Interviewer: The target is a cupin domain-containing protein from Alicyclobacillus, with this sequence: MEVQRDTPERHHAKHTHPTHEILLIVSGSITFHLGEDDYVCTSGDRLYLLVNTLHASIAGEKGCLYVISIK

The starting minibinder is: GPPEYYTVDKAFRTQADADRFAERVARRVDELSRASPKGRPAHEYEDLAVYVYLGDGGLYEARVWFRDPALAEEFRQQ

Backbone model:
Amino acid sequence: MEVQRDTPERHHAKHTHPTHEILLIVSGSITFHLGEDDYVCTSGDRLYLLVNTLHASIAGEKGCLYVISIK
Amino acid sequence: GPPEYYTVDKAFRTQADADRFAERVARRVDELSRASPKGRPAHEYEDLAVYVYLGDGGLYEARVWFRDPALAEEFRQQ
Repeated sequence: MEVQRDTPERHHAKHTHPTHEILLIVSGSITFHLGEDDYVCTSGDRLYLLVNTLHASIAGEKGCLYVISIK
Repeated sequence: GPPEYYTVDKAFRTQADADRFAERVARRVDELSRASPKGRPAHEYEDLAVYVYLGDGGLYEARVWFRDPALAEEFRQQ
């Protein structure tokens, strides 16, 4: 389990992970680009990134604090 | 051209039920990965995520994107 703090508008380029990951958004917001759509995640939201799912993200203007659990 | 994605949307009264749906999807992906003829089909299941959130109506919503329409239909029928 890892705590991640993205600063405002921090960008993570398209990438994959060889594991399932569960992201719990604690504060702020972060937009995930998944498939052809963008999803704005805010506090209380969960995002299950399954193994080898291609994703990118950009934190909102207040940044984002979130917790990453690897399964 | 842009890739096609097949979405499945489910709604649940509890967070636990929405999470169990997400875990079922993950388990199915693991099963399919192991059943591959070569045993390493990870790239064939790209762009598969489950987004779980509390909807405006008070239900916990889960949305999943599949590249494979047969897999999407499998979960629509559950």

Designer: All structures and outcomes here are predictions, with no measured affinities behind them.

Interviewer: What does p.Pro2Lys do? In the binder, this loop proline only grazes the target's Glu36.

Designer: It comes out level in the prediction, so the starting design remains the template, the design each variant is built on and compared with. Lys2 finds no steady partner, and binder Tyr51 and Arg63 stop packing against target Tyr39 at no apparent cost.

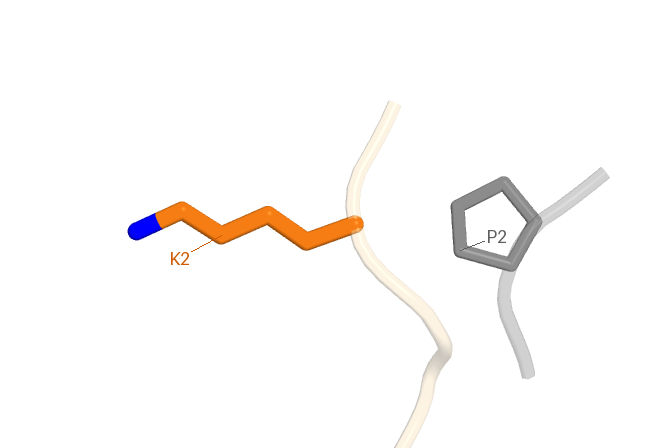
p.Pro2Lys, with the old binder laid onto the new pose: the old side chain is gray and the new orange, while target residues, blue in other close-ups, are too distant to draw. Here and below, any dashes link polar atoms that lie close in one sampled model; the text goes by what most predictions agree on, which may be fewer bonds.

Interviewer: And p.Val52Ala? Val52, in the binder's second strand, makes a backbone hydrogen bond with target Arg46 and rests against target Tyr48.

Designer: It is expected neither to help nor to hurt, and the template stays. Ala52 only brushes Arg46, and the binder sits differently on the target, so the tie says little about the valine's worth in the original arrangement.

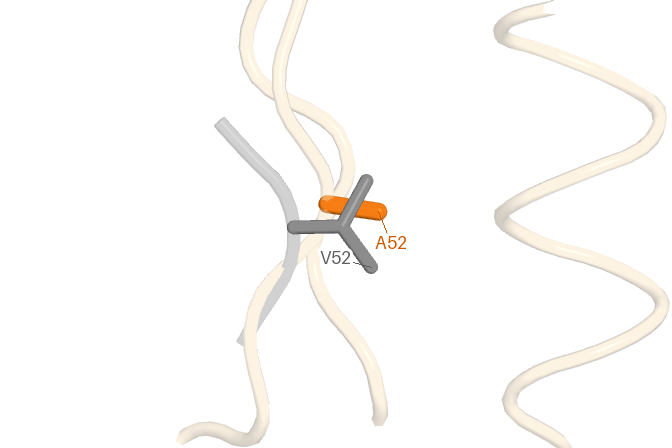
p.Val52Ala, with the old binder laid onto the new pose and no target residue near enough to draw.

Interviewer: How about p.Pro2Tyr/p.Tyr5His? Binder Pro2 skims target Glu36, and Tyr5, also in a loop, lies against target Gly35.

Designer: The pair makes little predicted difference and is not kept. Tyr2 settles against Glu36, while His5 just reaches target Asp37. Binder Val29 now leans on target Leu50, but binder Arg63 and Trp65 lose their packing against target Tyr39 and Leu34, respectively. These changes may cancel out.

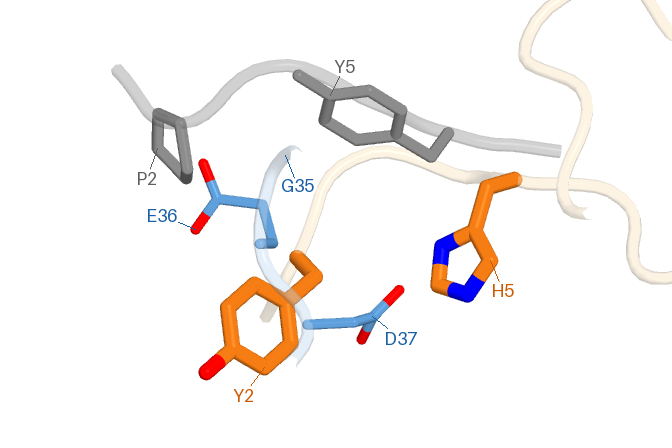
p.Pro2Tyr/p.Tyr5His beside target Gly35, Glu36 and Asp37.

Interviewer: What about p.Glu23Phe/p.Ala42Gly? Glu23, on the binder's first helix, lightly touches target Tyr48 and Lys71, and Ala42, in a loop, has no steady target contact.

Designer: This variant comes out behind and is dropped. It cannot be placed on the target with confidence, so there are no contacts to explain the loss or single out either mutation.

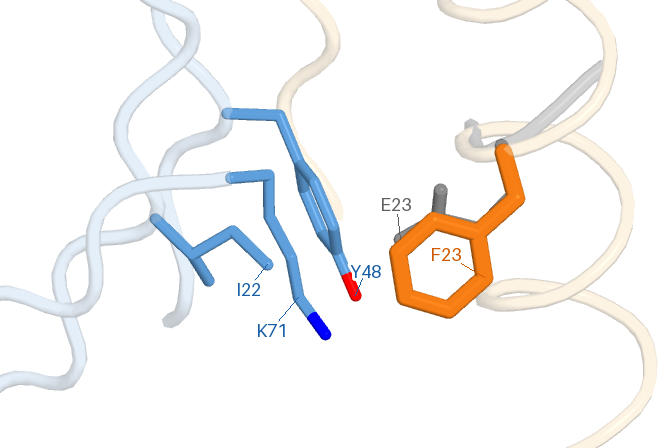
p.Glu23Phe with target Ile22, Tyr48 and Lys71.

Interviewer: Take p.Val29Ser/p.Tyr51Arg. The binder's helical Val29 grazes target His20, Leu50 and Val51. Its Tyr51, in the second strand, lies against target Tyr39, Cys41, Asp45 and Leu47, hydrogen bonding to Asp45 and the backbone of Val40.

Designer: Together they are expected to hurt badly, and the template is unchanged. No reliable binding arrangement emerges. A charge at position 51 is a plausible cause, but this variant cannot separate the mutations.

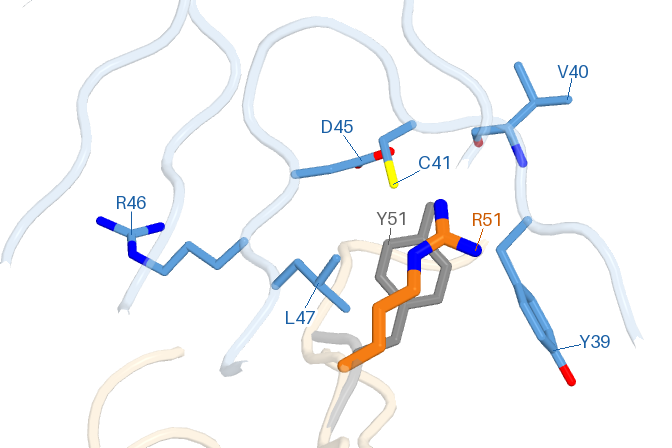
p.Tyr51Arg, with the variant laid onto the earlier design's pose, among target Tyr39, Cys41, Asp45 and Leu47.

Interviewer: How does p.Val50Leu fare? Binder Val50, in the second strand, pairs its backbone with target Tyr48 and also packs against it.

Designer: It comes out behind in the prediction and is discarded. Its placement is too uncertain to read contacts from. Leucine is longer and less inclined to form strands than valine, so it may disturb the pairing.

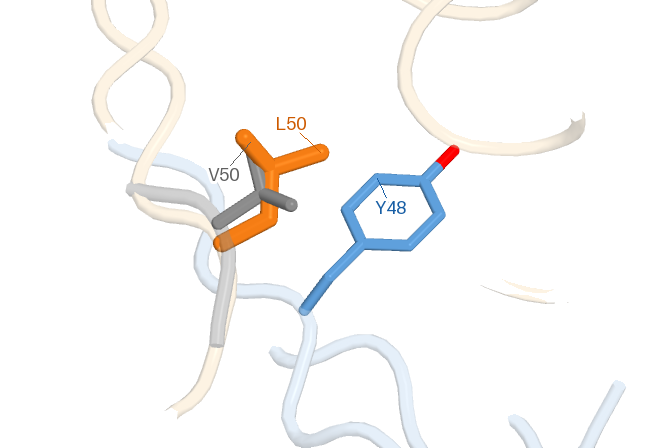
p.Val50Leu beside target Tyr48.

Interviewer: What happens with p.Tyr51Arg alone, replacing the binder tyrosine that covers target Tyr39, Cys41, Asp45 and Leu47?

Designer: It falls behind and is set aside, again without a dependable placement. Arginine might seem a natural partner for Asp45, but its long, charged chain may fit this partly nonpolar patch poorly. The loss is milder than with p.Val29Ser/p.Tyr51Arg, suggesting that the serine added harm there.

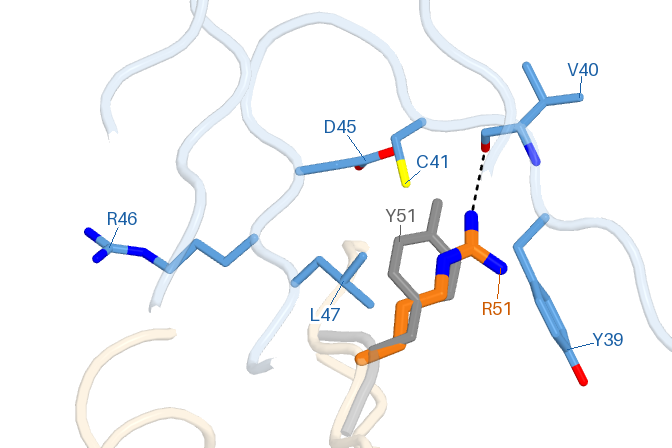
p.Tyr51Arg among target Tyr39, Cys41, Asp45 and Leu47.

Interviewer: And p.Tyr45Phe/p.Val50Ile? Tyr45, in a binder loop, skims target Val51, while Val50 pairs with target Tyr48.

Designer: The prediction is about even, so the template stands. Phe45 has no steady partner, and Ile50 preserves both the backbone bond and the packing with Tyr48. Like valine, isoleucine branches next to the backbone, which may explain why it seems tolerated where leucine is not.

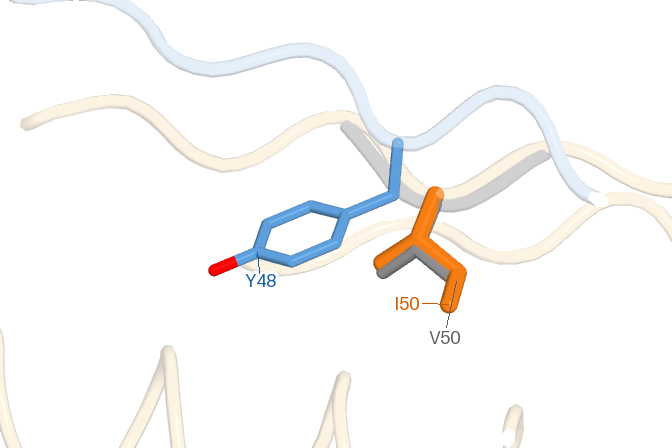
p.Val50Ile beside target Tyr48.

Interviewer: What about p.Pro2Leu/p.Tyr51Leu? Binder Pro2 grazes target Glu36, and Tyr51 spans the patch around target Leu47, hydrogen bonding to Val40 and Asp45.

Designer: This comes out far ahead and becomes the template. Leu2 has no lasting contact, and Leu51 rests only against Leu47. Elsewhere, binder Glu46 engages target Val51 and Asn52, and binder Ala26 shifts from target His20 to Leu50. A compact nonpolar residue at 51 may let the strand settle better, although neither mutation is tested alone.

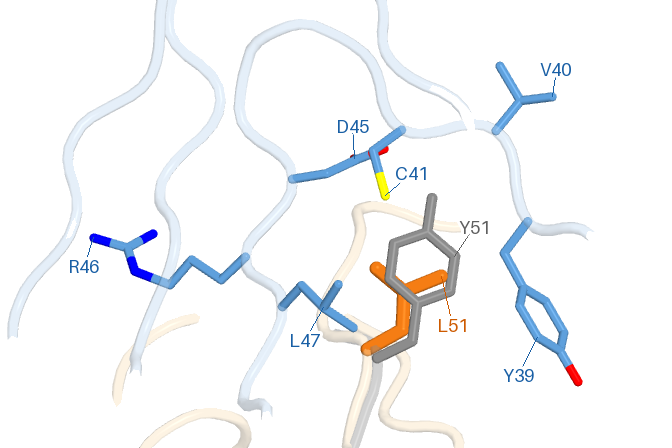
p.Tyr51Leu among target Tyr39, Cys41, Asp45 and Leu47.

Interviewer: Consider p.Leu48Val. In the binder's second strand, Leu48 pairs its backbone with target Leu50, lies against it, and makes a backbone hydrogen bond to target Thr53.

Designer: It is expected to help greatly and joins the template. Val48 keeps all those contacts, while neighbouring Asp47 switches its backbone pairing from target Val51 to Asn52. Valine's preference for strands may steady this end, though the contacts alone hardly explain so large a gain.

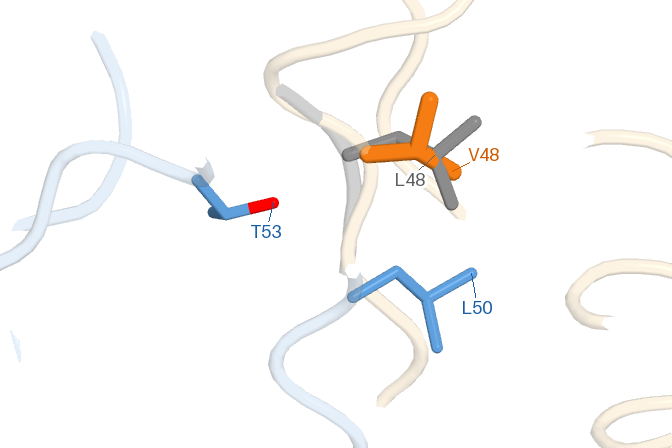
p.Leu48Val with target Leu50 and Thr53.

Interviewer: What does p.Glu46Leu do? This binder loop glutamate now rests against target Asn52 and hydrogen bonds to it.

Designer: The prediction puts it behind, so Glu46 stays. Leu46 lies against target Val51 instead, and that nonpolar contact apparently does not repay the lost hydrogen bond.

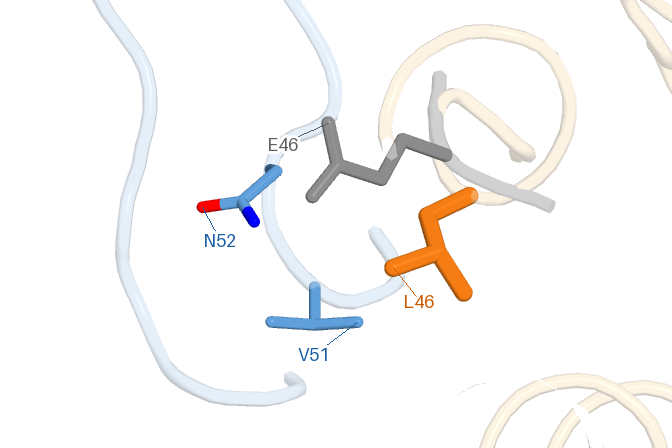
p.Glu46Leu with target Val51 and Asn52.

Interviewer: And p.Leu51His, replacing the binder leucine that sits against target Leu47?

Designer: It comes out roughly level, and Leu51 remains. His51 touches target Cys41 and Asp45 and hydrogen bonds to the latter, perhaps an even trade for the nonpolar contact.

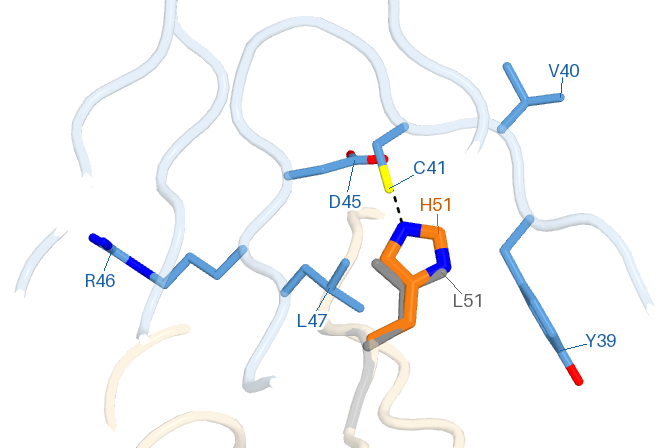
p.Leu51His among target Tyr39, Cys41, Asp45 and Leu47.

Interviewer: How about p.Glu4Lys? Glu4, in a binder loop, touches target Glu36, bringing two negative charges together.

Designer: No real change is predicted, and it is not adopted. Lys4 removes the like-charge pairing but forms no steady contact, so the repulsion probably costs little.

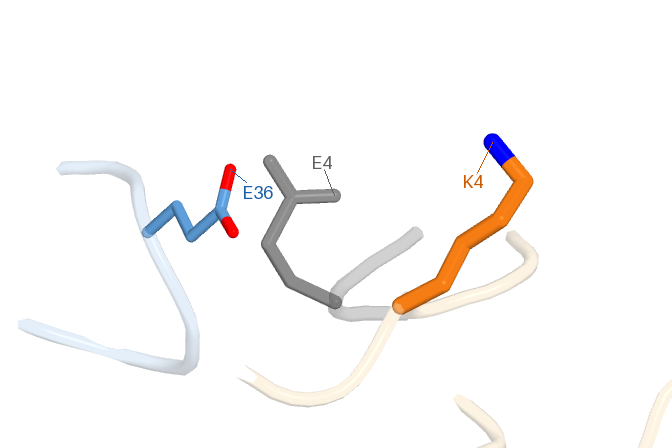
p.Glu4Lys beside target Glu36.

Interviewer: Take p.Asp47Val/p.Leu51Phe. Asp47, in a binder loop, pairs its backbone with target Asn52 and hydrogen bonds to the backbone of target Leu54. Binder Leu51 meets target Leu47.

Designer: The variant lands far behind and is dropped. Val47 loses both bonds and leans on target Leu50, and binder Glu46 loses its bond to Asn52. Phe51 covers target Cys41, Asp45 and Leu47. The loop's lost hydrogen bonds, the return of a bulky ring at 51, or both could be responsible.

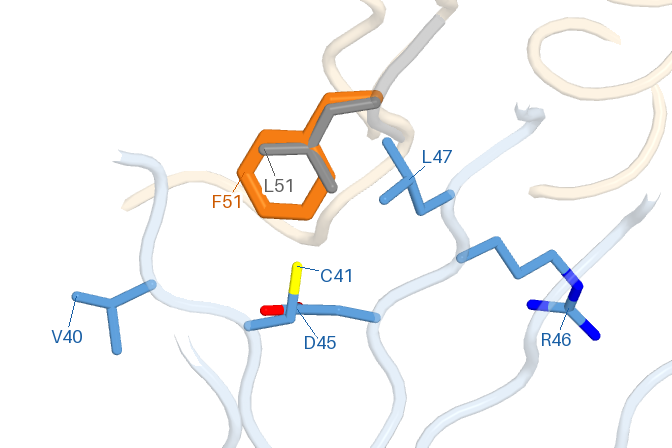
p.Leu51Phe among target Cys41, Asp45 and Leu47.

Interviewer: What about p.Val50Lys, at the binder valine that pairs with and rests on target Tyr48?

Designer: It is expected to hurt severely, so Val50 stays. Lys50 keeps the Tyr48 contacts and reaches target Leu50, but binder Glu46 and Asp47 lose their hydrogen bonds to target Asn52. A long, charged side chain probably fits poorly between aromatic and aliphatic neighbours.

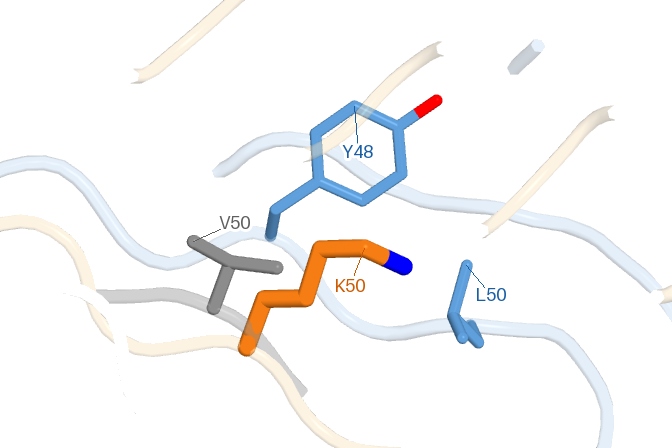
p.Val50Lys with target Tyr48 and Leu50.

Interviewer: And p.Tyr5Trp/p.Ala49Ile? Binder Tyr5 lies against target Gly35, and Ala49, in the second strand, lightly touches target Leu34, Tyr48, Leu49 and Thr53.

Designer: The pair comes out far behind and is not kept. Trp5 meets Leu34, and Ile49 presses against target Leu34, Leu47, Leu49 and Thr53, while binder Asp47 loses its backbone pairing with target Asn52. The added bulk may wedge the strands apart, but neither mutation can be blamed individually.

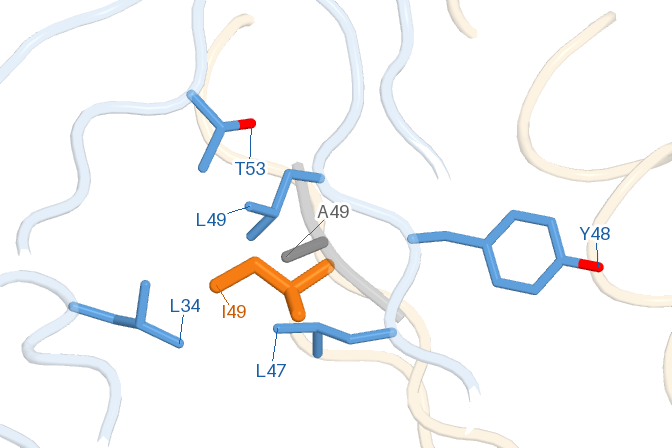
p.Ala49Ile among target Leu34, Leu47, Leu49 and Thr53.

Interviewer: How does p.Asp47Ser fare? That binder aspartate bonds to the backbones of target Asn52 and Leu54.

Designer: It roughly ties in the prediction, leaving the template as it is. Ser47 hydrogen bonds to the Asn52 backbone, and binder Tyr5 gains contact with target Leu34. A small polar residue seems sufficient here, even without a charge.

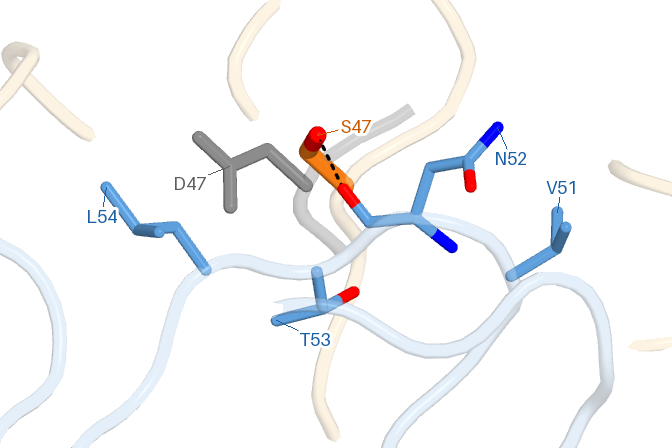
p.Asp47Ser with target Val51, Asn52, Thr53 and Leu54.

Interviewer: What about p.Asp30Ala/p.Tyr53Arg? Asp30, on the binder's first helix, touches and hydrogen bonds to target His20. Tyr53, in its second strand, brushes target Asp45.

Designer: This is expected to help, and both mutations enter the template. Ala30 gives up His20, while Arg53 forms a salt bridge with Asp45 and hydrogen bonds to the backbone of target Val40. Binder Leu51 adds contacts with target Tyr39 and Cys41. Arg53 plausibly supplies the polar bonds once made by Tyr51, though its contribution is not isolated.

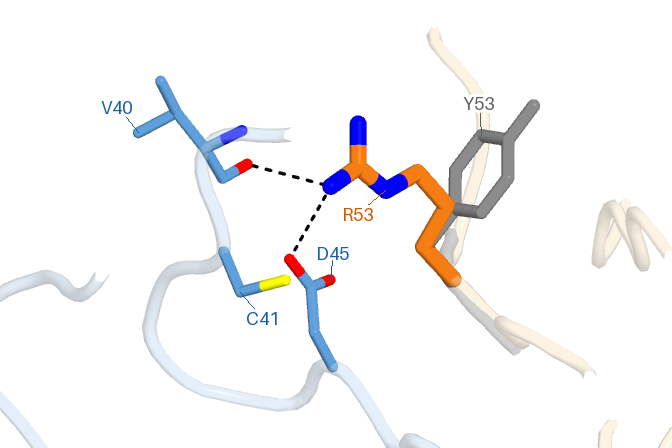
p.Tyr53Arg with target Val40, Cys41 and Asp45.

Interviewer: Which design comes out best overall?

Designer: The one carrying p.Pro2Leu/p.Asp30Ala/p.Leu48Val/p.Tyr51Leu/p.Tyr53Arg. It is far ahead of the start in the prediction, with a confidently modelled interface. Its sequence is: GLPEYYTVDKAFRTQADADRFAERVARRVAELSRASPKGRPAHEYEDVAVLVRLGDGGLYEARVWFRDPALAEEFRQQ

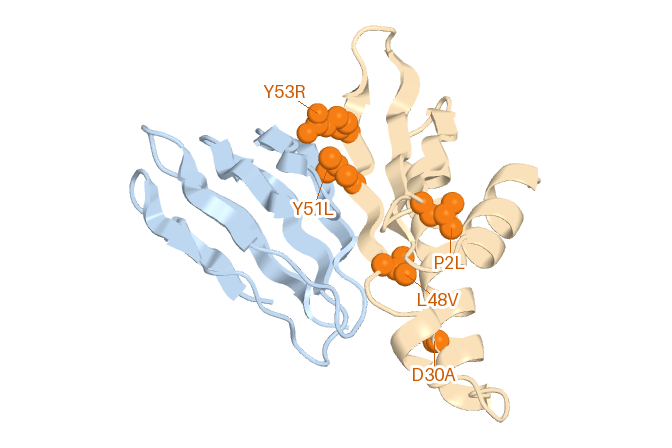
The final complex, with the target pale blue, the binder pale orange and side chains that differ from the start as orange spheres.

Interviewer: So what does this target want from a binder?

Designer: The predictions favor a strand whose positions 48, 50 and 52 pair with the backbone of target Leu50, Tyr48 and Arg46. They prefer valine to leucine at 48, and valine or isoleucine at 50. Binder position 51 suits a medium-sized residue, leucine or histidine, near target Leu47 and Cys41, and the best design reaches target Asp45 with arginine at 53.

In the preceding binder loop, they favor hydrogen bonding to target Asn52 and its neighbours, with glutamate at 46 and aspartate or serine at 47. Binder Gln15 and Asp19 hold target Arg46, and binder Arg63 and Trp65 hold target Tyr39, though no variant tests those positions. Positions 2 and 4 appear to matter little.

The predictions discourage leucine or lysine at binder position 50, arginine at 51 and leucine at 46. Isoleucine at 49, valine at 47, phenylalanine at 51 and serine at 29 are also suspect, but that evidence comes only from paired mutations.